# Minibinder mutations against an anaphase-promoting complex subunit

The target is an anaphase-promoting complex subunit from asterids.

Target sequence: MSAYRTAARLFPGCHLPTLYIGMEYMRTHSFKLAEQFFMQAQVVCPSDPLVYNELGVVAYHMKEYKKAVWWFEKTLAHVPSSLSEMWEPTVVNLAHALRKLRRYNEAIIYYEKALALSTRSLSTYAGLAYTYHLQDNFTSAITYYHKALWLKPDDQFCTEMLTLALADECRLGIDPKVETIRSQLFG

Starting binder sequence: SKKEEVLQLGRDIVEEKEADPDVSEDSVERMKRALKELEKKAPSMTPLQVLQNVFEMLIKAQKLPL

Co-folded model of the target and the binder:
Amino acid sequence: MSAYRTAARLFPGCHLPTLYIGMEYMRTHSFKLAEQFFMQAQVVCPSDPLVYNELGVVAYHMKEYKKAVWWFEKTLAHVPSSLSEMWEPTVVNLAHALRKLRRYNEAIIYYEKALALSTRSLSTYAGLAYTYHLQDNFTSAITYYHKALWLKPDDQFCTEMLTLALADECRLGIDPKVETIRSQLFG
Amino acid sequence: SKKEEVLQLGRDIVEEKEADPDVSEDSVERMKRALKELEKKAPSMTPLQVLQNVFEMLIKAQKLPL
Repeated sequence: MSAYRTAARLFPGCHLPTLYIGMEYMRTHSFKLAEQFFMQAQVVCPSDPLVYNELGVVAYHMKEYKKAVWWFEKTLAHVPSSLSEMWEPTVVNLAHALRKLRRYNEAIIYYEKALALSTRSLSTYAGLAYTYHLQDNFTSAITYYHKALWLKPDDQFCTEMLTLALADECRLGIDPKVETIRSQLFG
Repeated sequence: SKKEEVLQLGRDIVEEKEADPDVSEDSVERMKRALKELEKKAPSMTPLQVLQNVFEMLIKAQKLPL
């Protein structure tokens, strides 16, 4: 909290101290209050993509995924067209929100854009794998779960989901001819 | 100076996050690297630009859960 007072003293009328308070409320899970502070910051500086980003983040925490997509898209519209690694988290978070809305093909596009910005992202590989898994594309899901596990071999989510994806692929791979032959021999 | 006070603000924020058990070591390390780069670039920046970069440092540190 002393950081807020220092920033507000040094920059009276600046929206960034207000944004910081909202971020601290968000960390303590006071999401509605955080949103109010972000909206205050937006009133003071209507065009700041940092504020749009935090509005998207708090909407995601409140499970308002359509609103989150809207804010994240607005964020990316207000940054330079050549995205830097700085905005890679926003691209990943947009993909997460699209996946939550079951807009899987769009989510995959944004996860792939995030990989172009940062090639060693556990969250991106895990997100791609999970999105393909939800589409019943088990082969692609397995590929990306393995990539995630190469980055972090002890990741529990990817380990468990890889096991499920392998089982799902195996179940789909049961050949009706093999089952018929087995029935004839043992039936 | 105003710029130096803002840089000290950035250092204080990182120290606070380092002491916070809810903030991962990976996030703290990312913030420390970003702060080091900011201190290197600060002579060519306005105080407001430095403040904006402090906030960008905080945004870079975390991604939402799946």

All structures and binding outcomes described here are computational predictions, and none has been measured.

## 1. K63Y

K63Y increases predicted affinity over the starting binder. In the binder's C-terminal loop, K63 forms a salt bridge with target E88 and a hydrogen bond to S121. In a shifted pose, tyrosine instead lies against target N53, W87 and P89 and hydrogen-bonds to T90. Its ring and hydroxyl may suit this partly polar surface, although contacts also change elsewhere. This becomes the working design, on which further mutations are made.

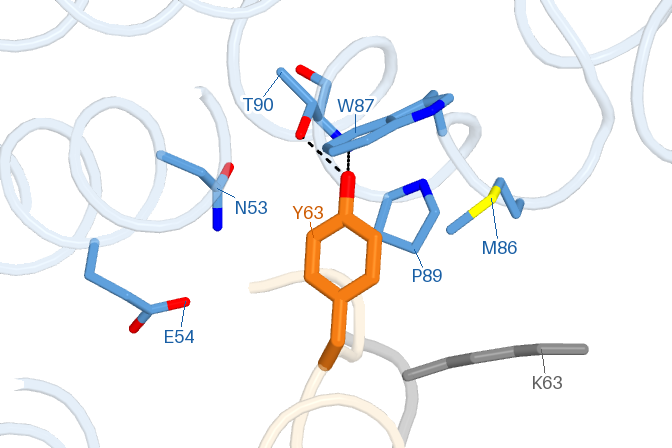
K63Y near target N53, W87, P89 and T90, with the earlier binder overlaid on the new pose (old side chain gray, new orange, target residues blue). In every panel, a dashed line is a polar contact in that particular model; a bond that most other predictions lack is treated as absent in the text.

## 2. L48A and F55M

Together, L48A and F55M are expected to hurt binding. Both lie in binder helix 3. Alanine still touches target F11, while methionine keeps the contacts of F55 with target L16, P17 and Y20 but loses Y4 and A7. Reduced hydrophobic coverage is a plausible cause, and the working design stays as it is.

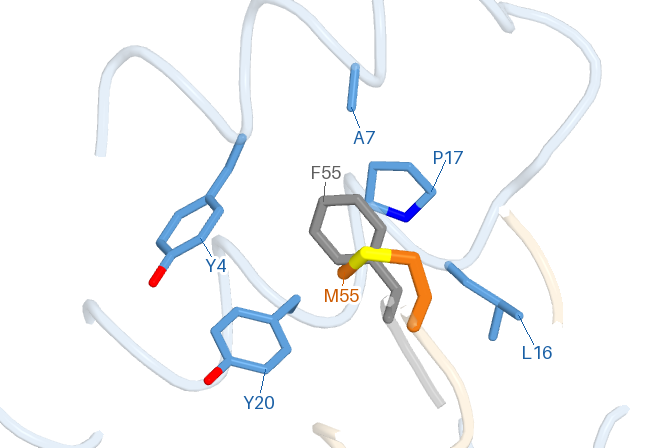
F55M beside target Y4, A7, L16, P17 and Y20.

## 3. K60E and Q62H

With K60E and Q62H, the binder is more likely to bind, by the model. At the end of helix 3, K60 only grazes target M86, and glutamate finds no stable partner. As the pose shifts, position 62 trades hydrogen bonds with target Y20 and E24 for a backbone hydrogen bond to N93. The new placement may explain the gain, but the mutations cannot be credited separately. Both join K63Y in the working design.

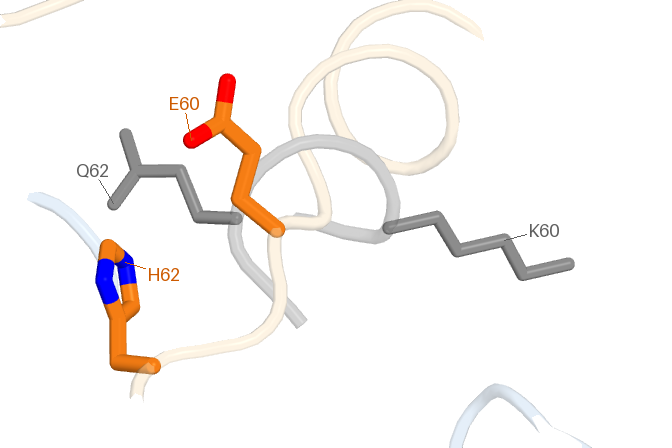
Q62H and K60E, with the earlier binder overlaid on the new pose.

## 4. A61S and L66N

A61S with L66N leaves predicted affinity about the same. Binder position 61 remains at the edge of target P89. The terminal L66 rests against target H96, R99, A126 and F157, whereas asparagine keeps F157 and adds a backbone hydrogen bond to K100. That bond may offset the lost packing. Neither mutation is retained.

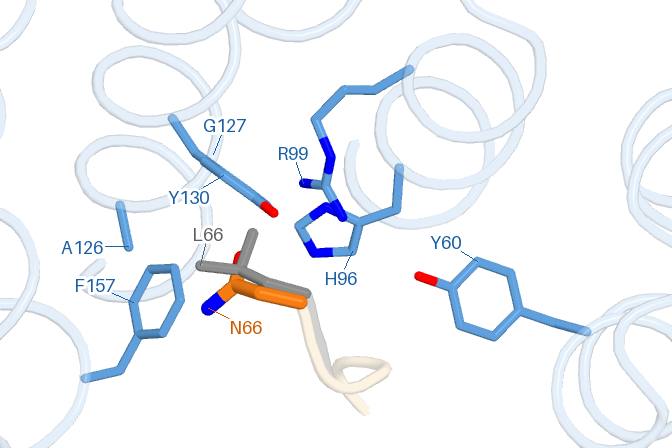
L66N near target H96, R99, A126 and F157.

## 5. L66N

L66N alone is expected to reduce affinity sharply. The pose shifts, and asparagine makes no lasting contact to replace the packing of leucine on target H96, R99, A126 and F157. The contrast with design 4 suggests that a polar terminus depends on its neighbors to stay seated, though the contacts do not show how A61S would help. The working design keeps L66.

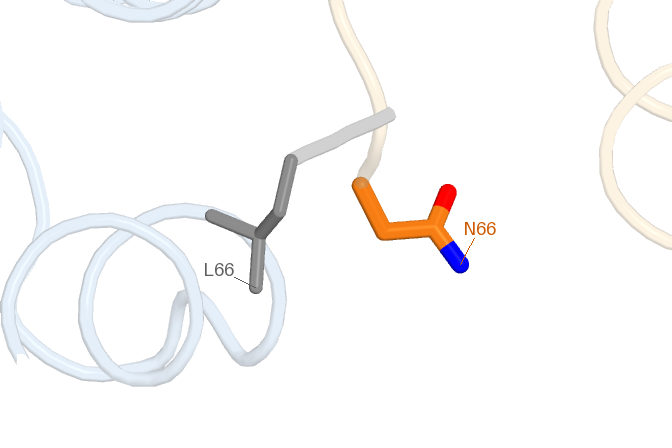
L66N, with the earlier binder overlaid on the new pose.

## 6. F55Y and L58Q

Predicted affinity decreases greatly with F55Y and L58Q. In binder helix 3, tyrosine retains target L16 and Y20 but loses Y4, A7, P17 and a backbone hydrogen bond to Y20. Glutamine at 58 keeps Y20 and exchanges Y4 for M23. Adding polar groups to this largely hydrophobic patch is probably costly, and the pair is dropped.

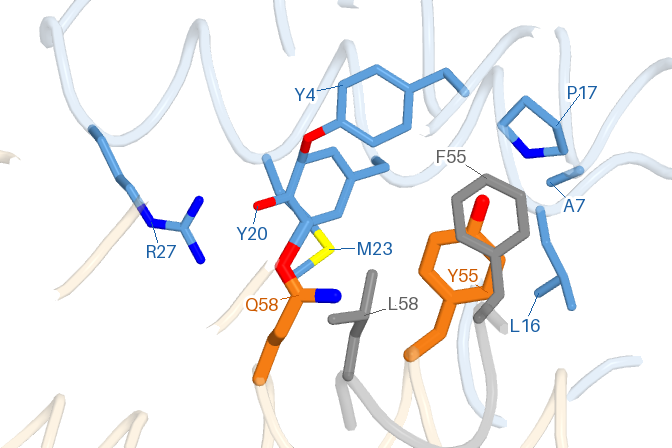
F55Y and L58Q among target Y4, A7, L16, P17, Y20 and M23.

## 7. L48K and I59L

The combination of L48K and I59L is expected to hurt considerably. Binder L48 sits against target F11 and C14, whereas lysine only brushes F11. Leucine at 59 replaces marginal contacts with target Y20 and M86 by packing on L50. A charge beside the F11 ring seems the likelier liability, but the pair does not establish this. Neither is kept.

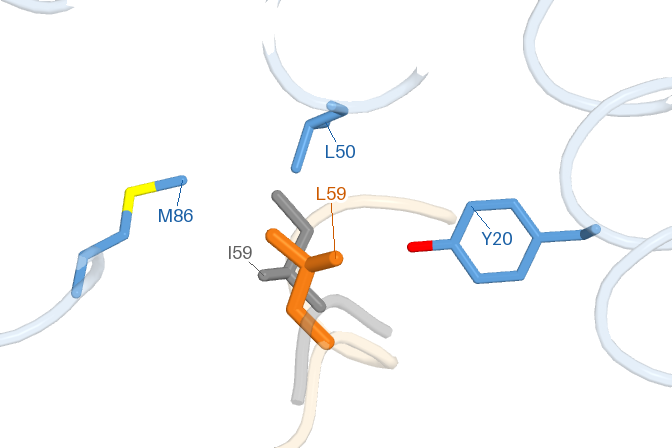
I59L near target Y20, L50 and M86.

## 8. I13V and I59V

I13V and I59V make the binder much less likely to bind, by the model. Each removes a single carbon. In binder helix 1, V13 keeps target Y4 but no longer reaches A3, while V59 in helix 3 only skims Y20. Binder L58 also loses target Y20. Looser packing may contribute, though these small changes hardly explain so large a drop. Both isoleucines stay.

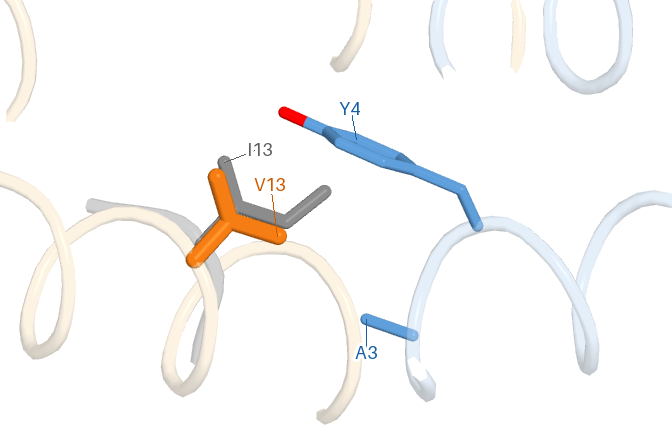
I13V beside target A3 and Y4.

## 9. D20Q and I59M

Predicted affinity is essentially unchanged by D20Q and I59M. Binder loop residue 20 gives up its salt bridge with target R27 but still lies against it. Methionine at 59, like isoleucine, makes only glancing contacts, now including target L50. The salt bridge appears dispensable in this combination, which is not carried forward.

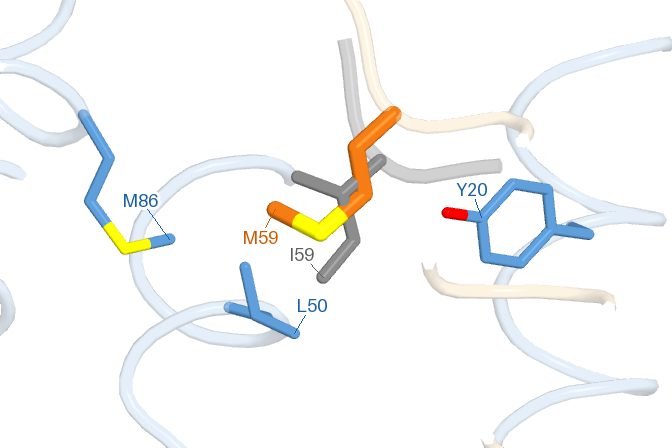
I59M near target Y20, L50 and M86.

## 10. L9Q and L51E

L9Q with L51E is expected to reduce affinity severely. In the working design, L9 in helix 1 covers target A3, T6 and A7, and L51 in helix 3 meets F11 and C14. The variant cannot be placed reliably on the target, so its contacts are unknown. Burying an amide and a carboxylate on this mostly nonpolar surface would probably be unfavorable. Both leucines are kept.

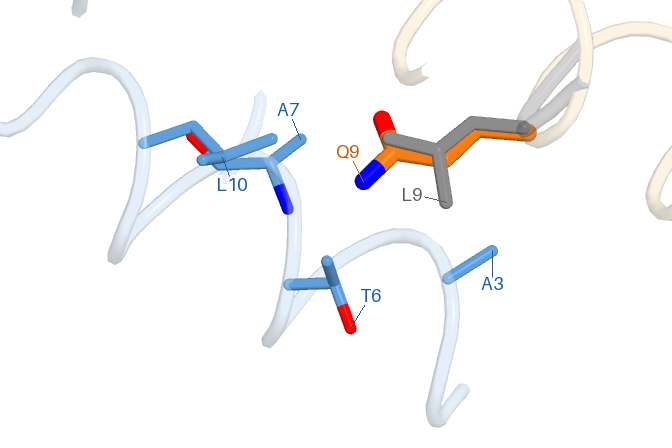
L9Q near target A3, T6, A7 and L10, with the variant overlaid on the earlier pose.

## 11. L9M

L9M decreases predicted affinity. Methionine still reaches target A3 and A7 but loses T6, and binder L58 loses target Y4. Since the side chain remains hydrophobic, the result suggests that the branched shape of leucine fits this target helix better. L9 stays in the working design.

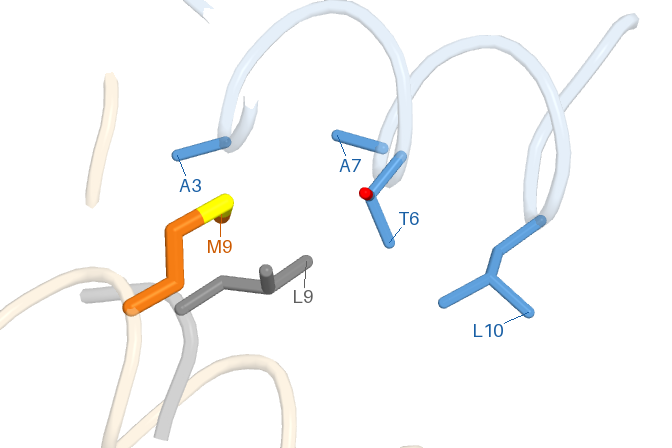
L9M beside target A3, T6, A7 and L10.

## 12. L58F and L64K

By the model, binding is far less likely with L58F and L64K. Binder loop residue L64 nestles among target V57, Y60, H61, F72 and N93, and its backbone hydrogen-bonds to N93 and H96. In a shifted pose, lysine loses this network and only grazes P89 and N93. F58 keeps target Y20 but loses Y4. A charge probably suits the aromatic pocket poorly, although L58F may share the blame. The pair is discarded.

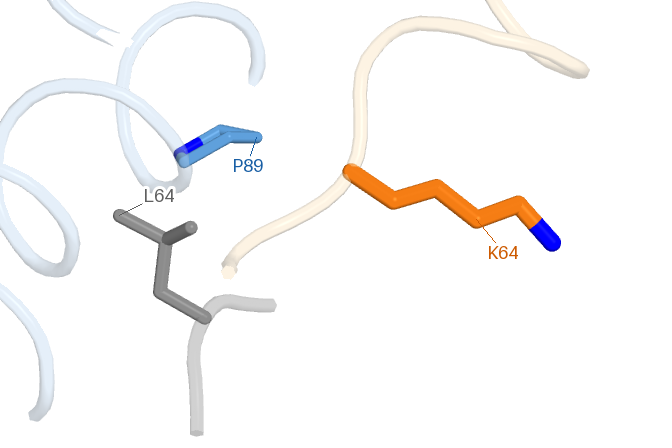
L64K near target P89, with the earlier binder overlaid on the new pose.

## 13. L9A and L66N

L9A and L66N produce a large decrease in predicted affinity. Alanine keeps only target A3, losing T6 and A7. The pose shifts, and binder N66 again lacks a stable partner. Because L66N alone behaves similarly, the cost of L9A cannot be judged. Neither enters the working design.

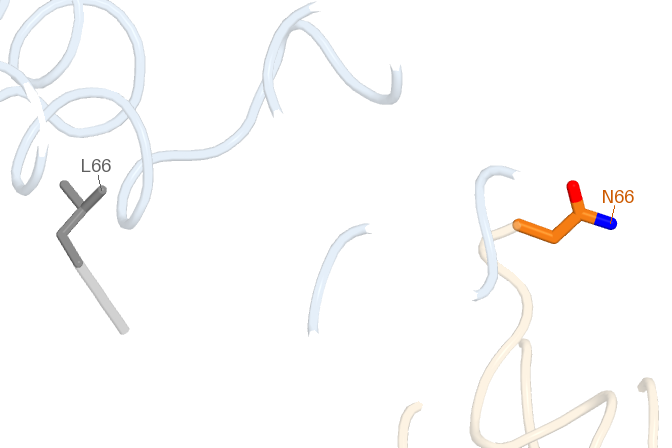
L66N, with the earlier binder overlaid on the new pose.

## 14. L66F

L66F is expected to make little difference. Phenylalanine preserves the contacts of leucine with target H96, R99, A126 and F157, adding G127 and a backbone hydrogen bond to K100. The site apparently accommodates a larger hydrophobic group without rewarding it, so L66 remains.

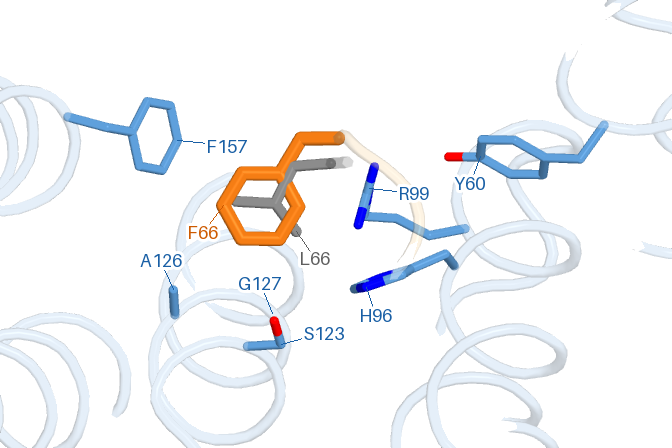
L66F among target H96, R99, A126, G127 and F157.

## 15. P47L

Predicted affinity decreases steeply with P47L. Either residue contacts target F11, but with leucine, binder K2 loses F11 and its hydrogen bond to the target L10 backbone, and binder L9 loses target T6. The rigid proline at the start of helix 3 may help position helix 1 against the target. P47 is retained.

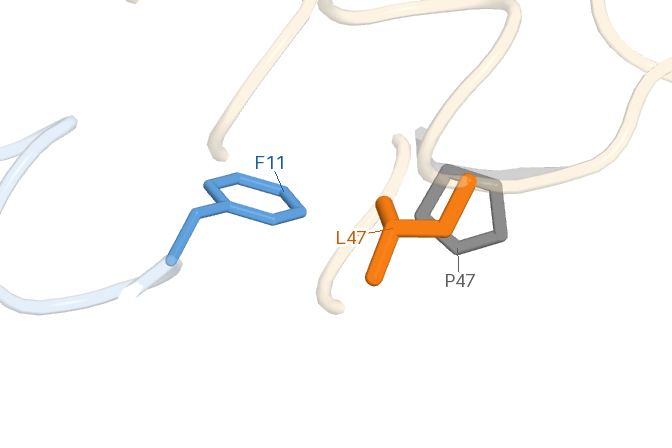
P47L beside target F11, with the earlier binder overlaid on the new pose.

## 16. L48K and L66F

Pairing L48K with L66F is expected to hurt substantially. Binder F66 sits much as in design 14 and also reaches target Y130. Lysine at 48 again loses target C14 and most of its contact with F11. Since L66F alone is neutral, L48K is the probable cause, consistent with design 7. The working design is unchanged.

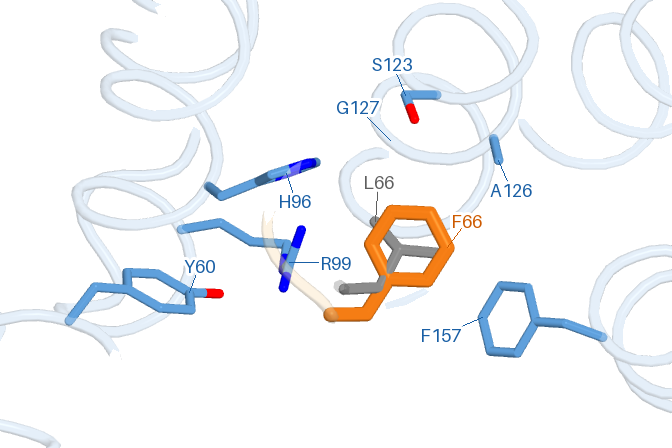
L66F near target H96, R99, A126, G127 and F157.

## 17. Y63K and L66N

Y63K with L66N is expected to enhance affinity. The restored lysine turns the hydrogen bond between binder Y63 and target E88 into a salt bridge and keeps the packing on P89 and V92. Binder N66 now stays against target A126 and F157, hydrogen-bonding to R99 and the G127 backbone. The salt bridge may hold the tail where asparagine can find these partners, although Y63K is not tested alone. Both mutations are adopted.

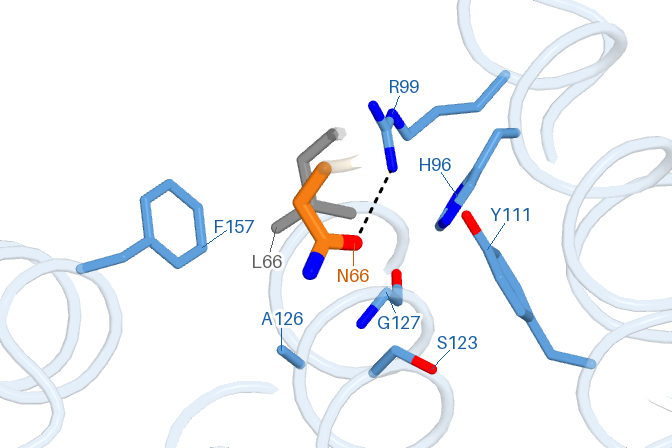
L66N near target H96, R99, A126, G127 and F157.

## Final design and target preferences

Design 17 is the best overall, with a confidently modelled interface and much higher predicted affinity than the starting binder. Its net mutations are K60E, Q62H and L66N.

Final binder sequence: SKKEEVLQLGRDIVEEKEADPDVSEDSVERMKRALKELEKKAPSMTPLQVLQNVFEMLIEAHKLPN

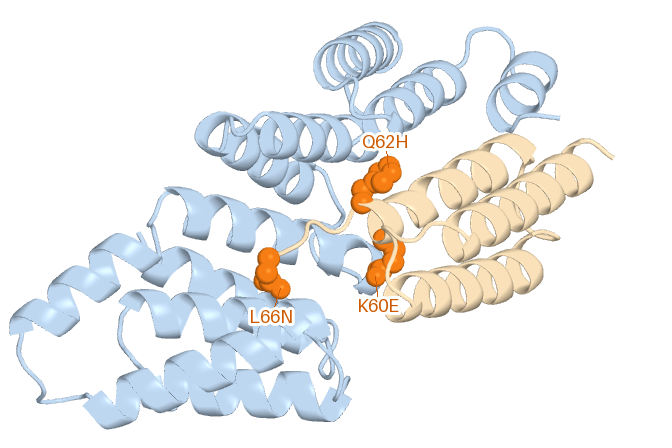
The final complex, with the target pale blue, the binder pale orange and side chains that differ from the start as orange spheres.

The predictions favor a hydrophobic binder face against target A3, A7, F11, L16 and Y20. Single mutations support leucine at binder position 9 and proline at 47. Paired mutations suggest keeping I13, L48, L51, F55 and L58, and avoiding smaller, polar or charged replacements there.

At the binder's C-terminal end, the predictions favor L64 in the pocket lined by target Y60, H61 and F72, with backbone hydrogen bonds to N93 and H96. H62, introduced together with E60, ends up against target M23, M26 and V57 and hydrogen-bonds to E54.

Binder positions 63 and 66 are best chosen together. Tyrosine at 63 is favored in the starting background and accepts either leucine or phenylalanine at 66. With E60 and H62 present, the preferred pair is K63, bridging to target E88, and N66, bonding to target R99 and G127. The predictions disfavor asparagine at 66 when it is left without such contacts.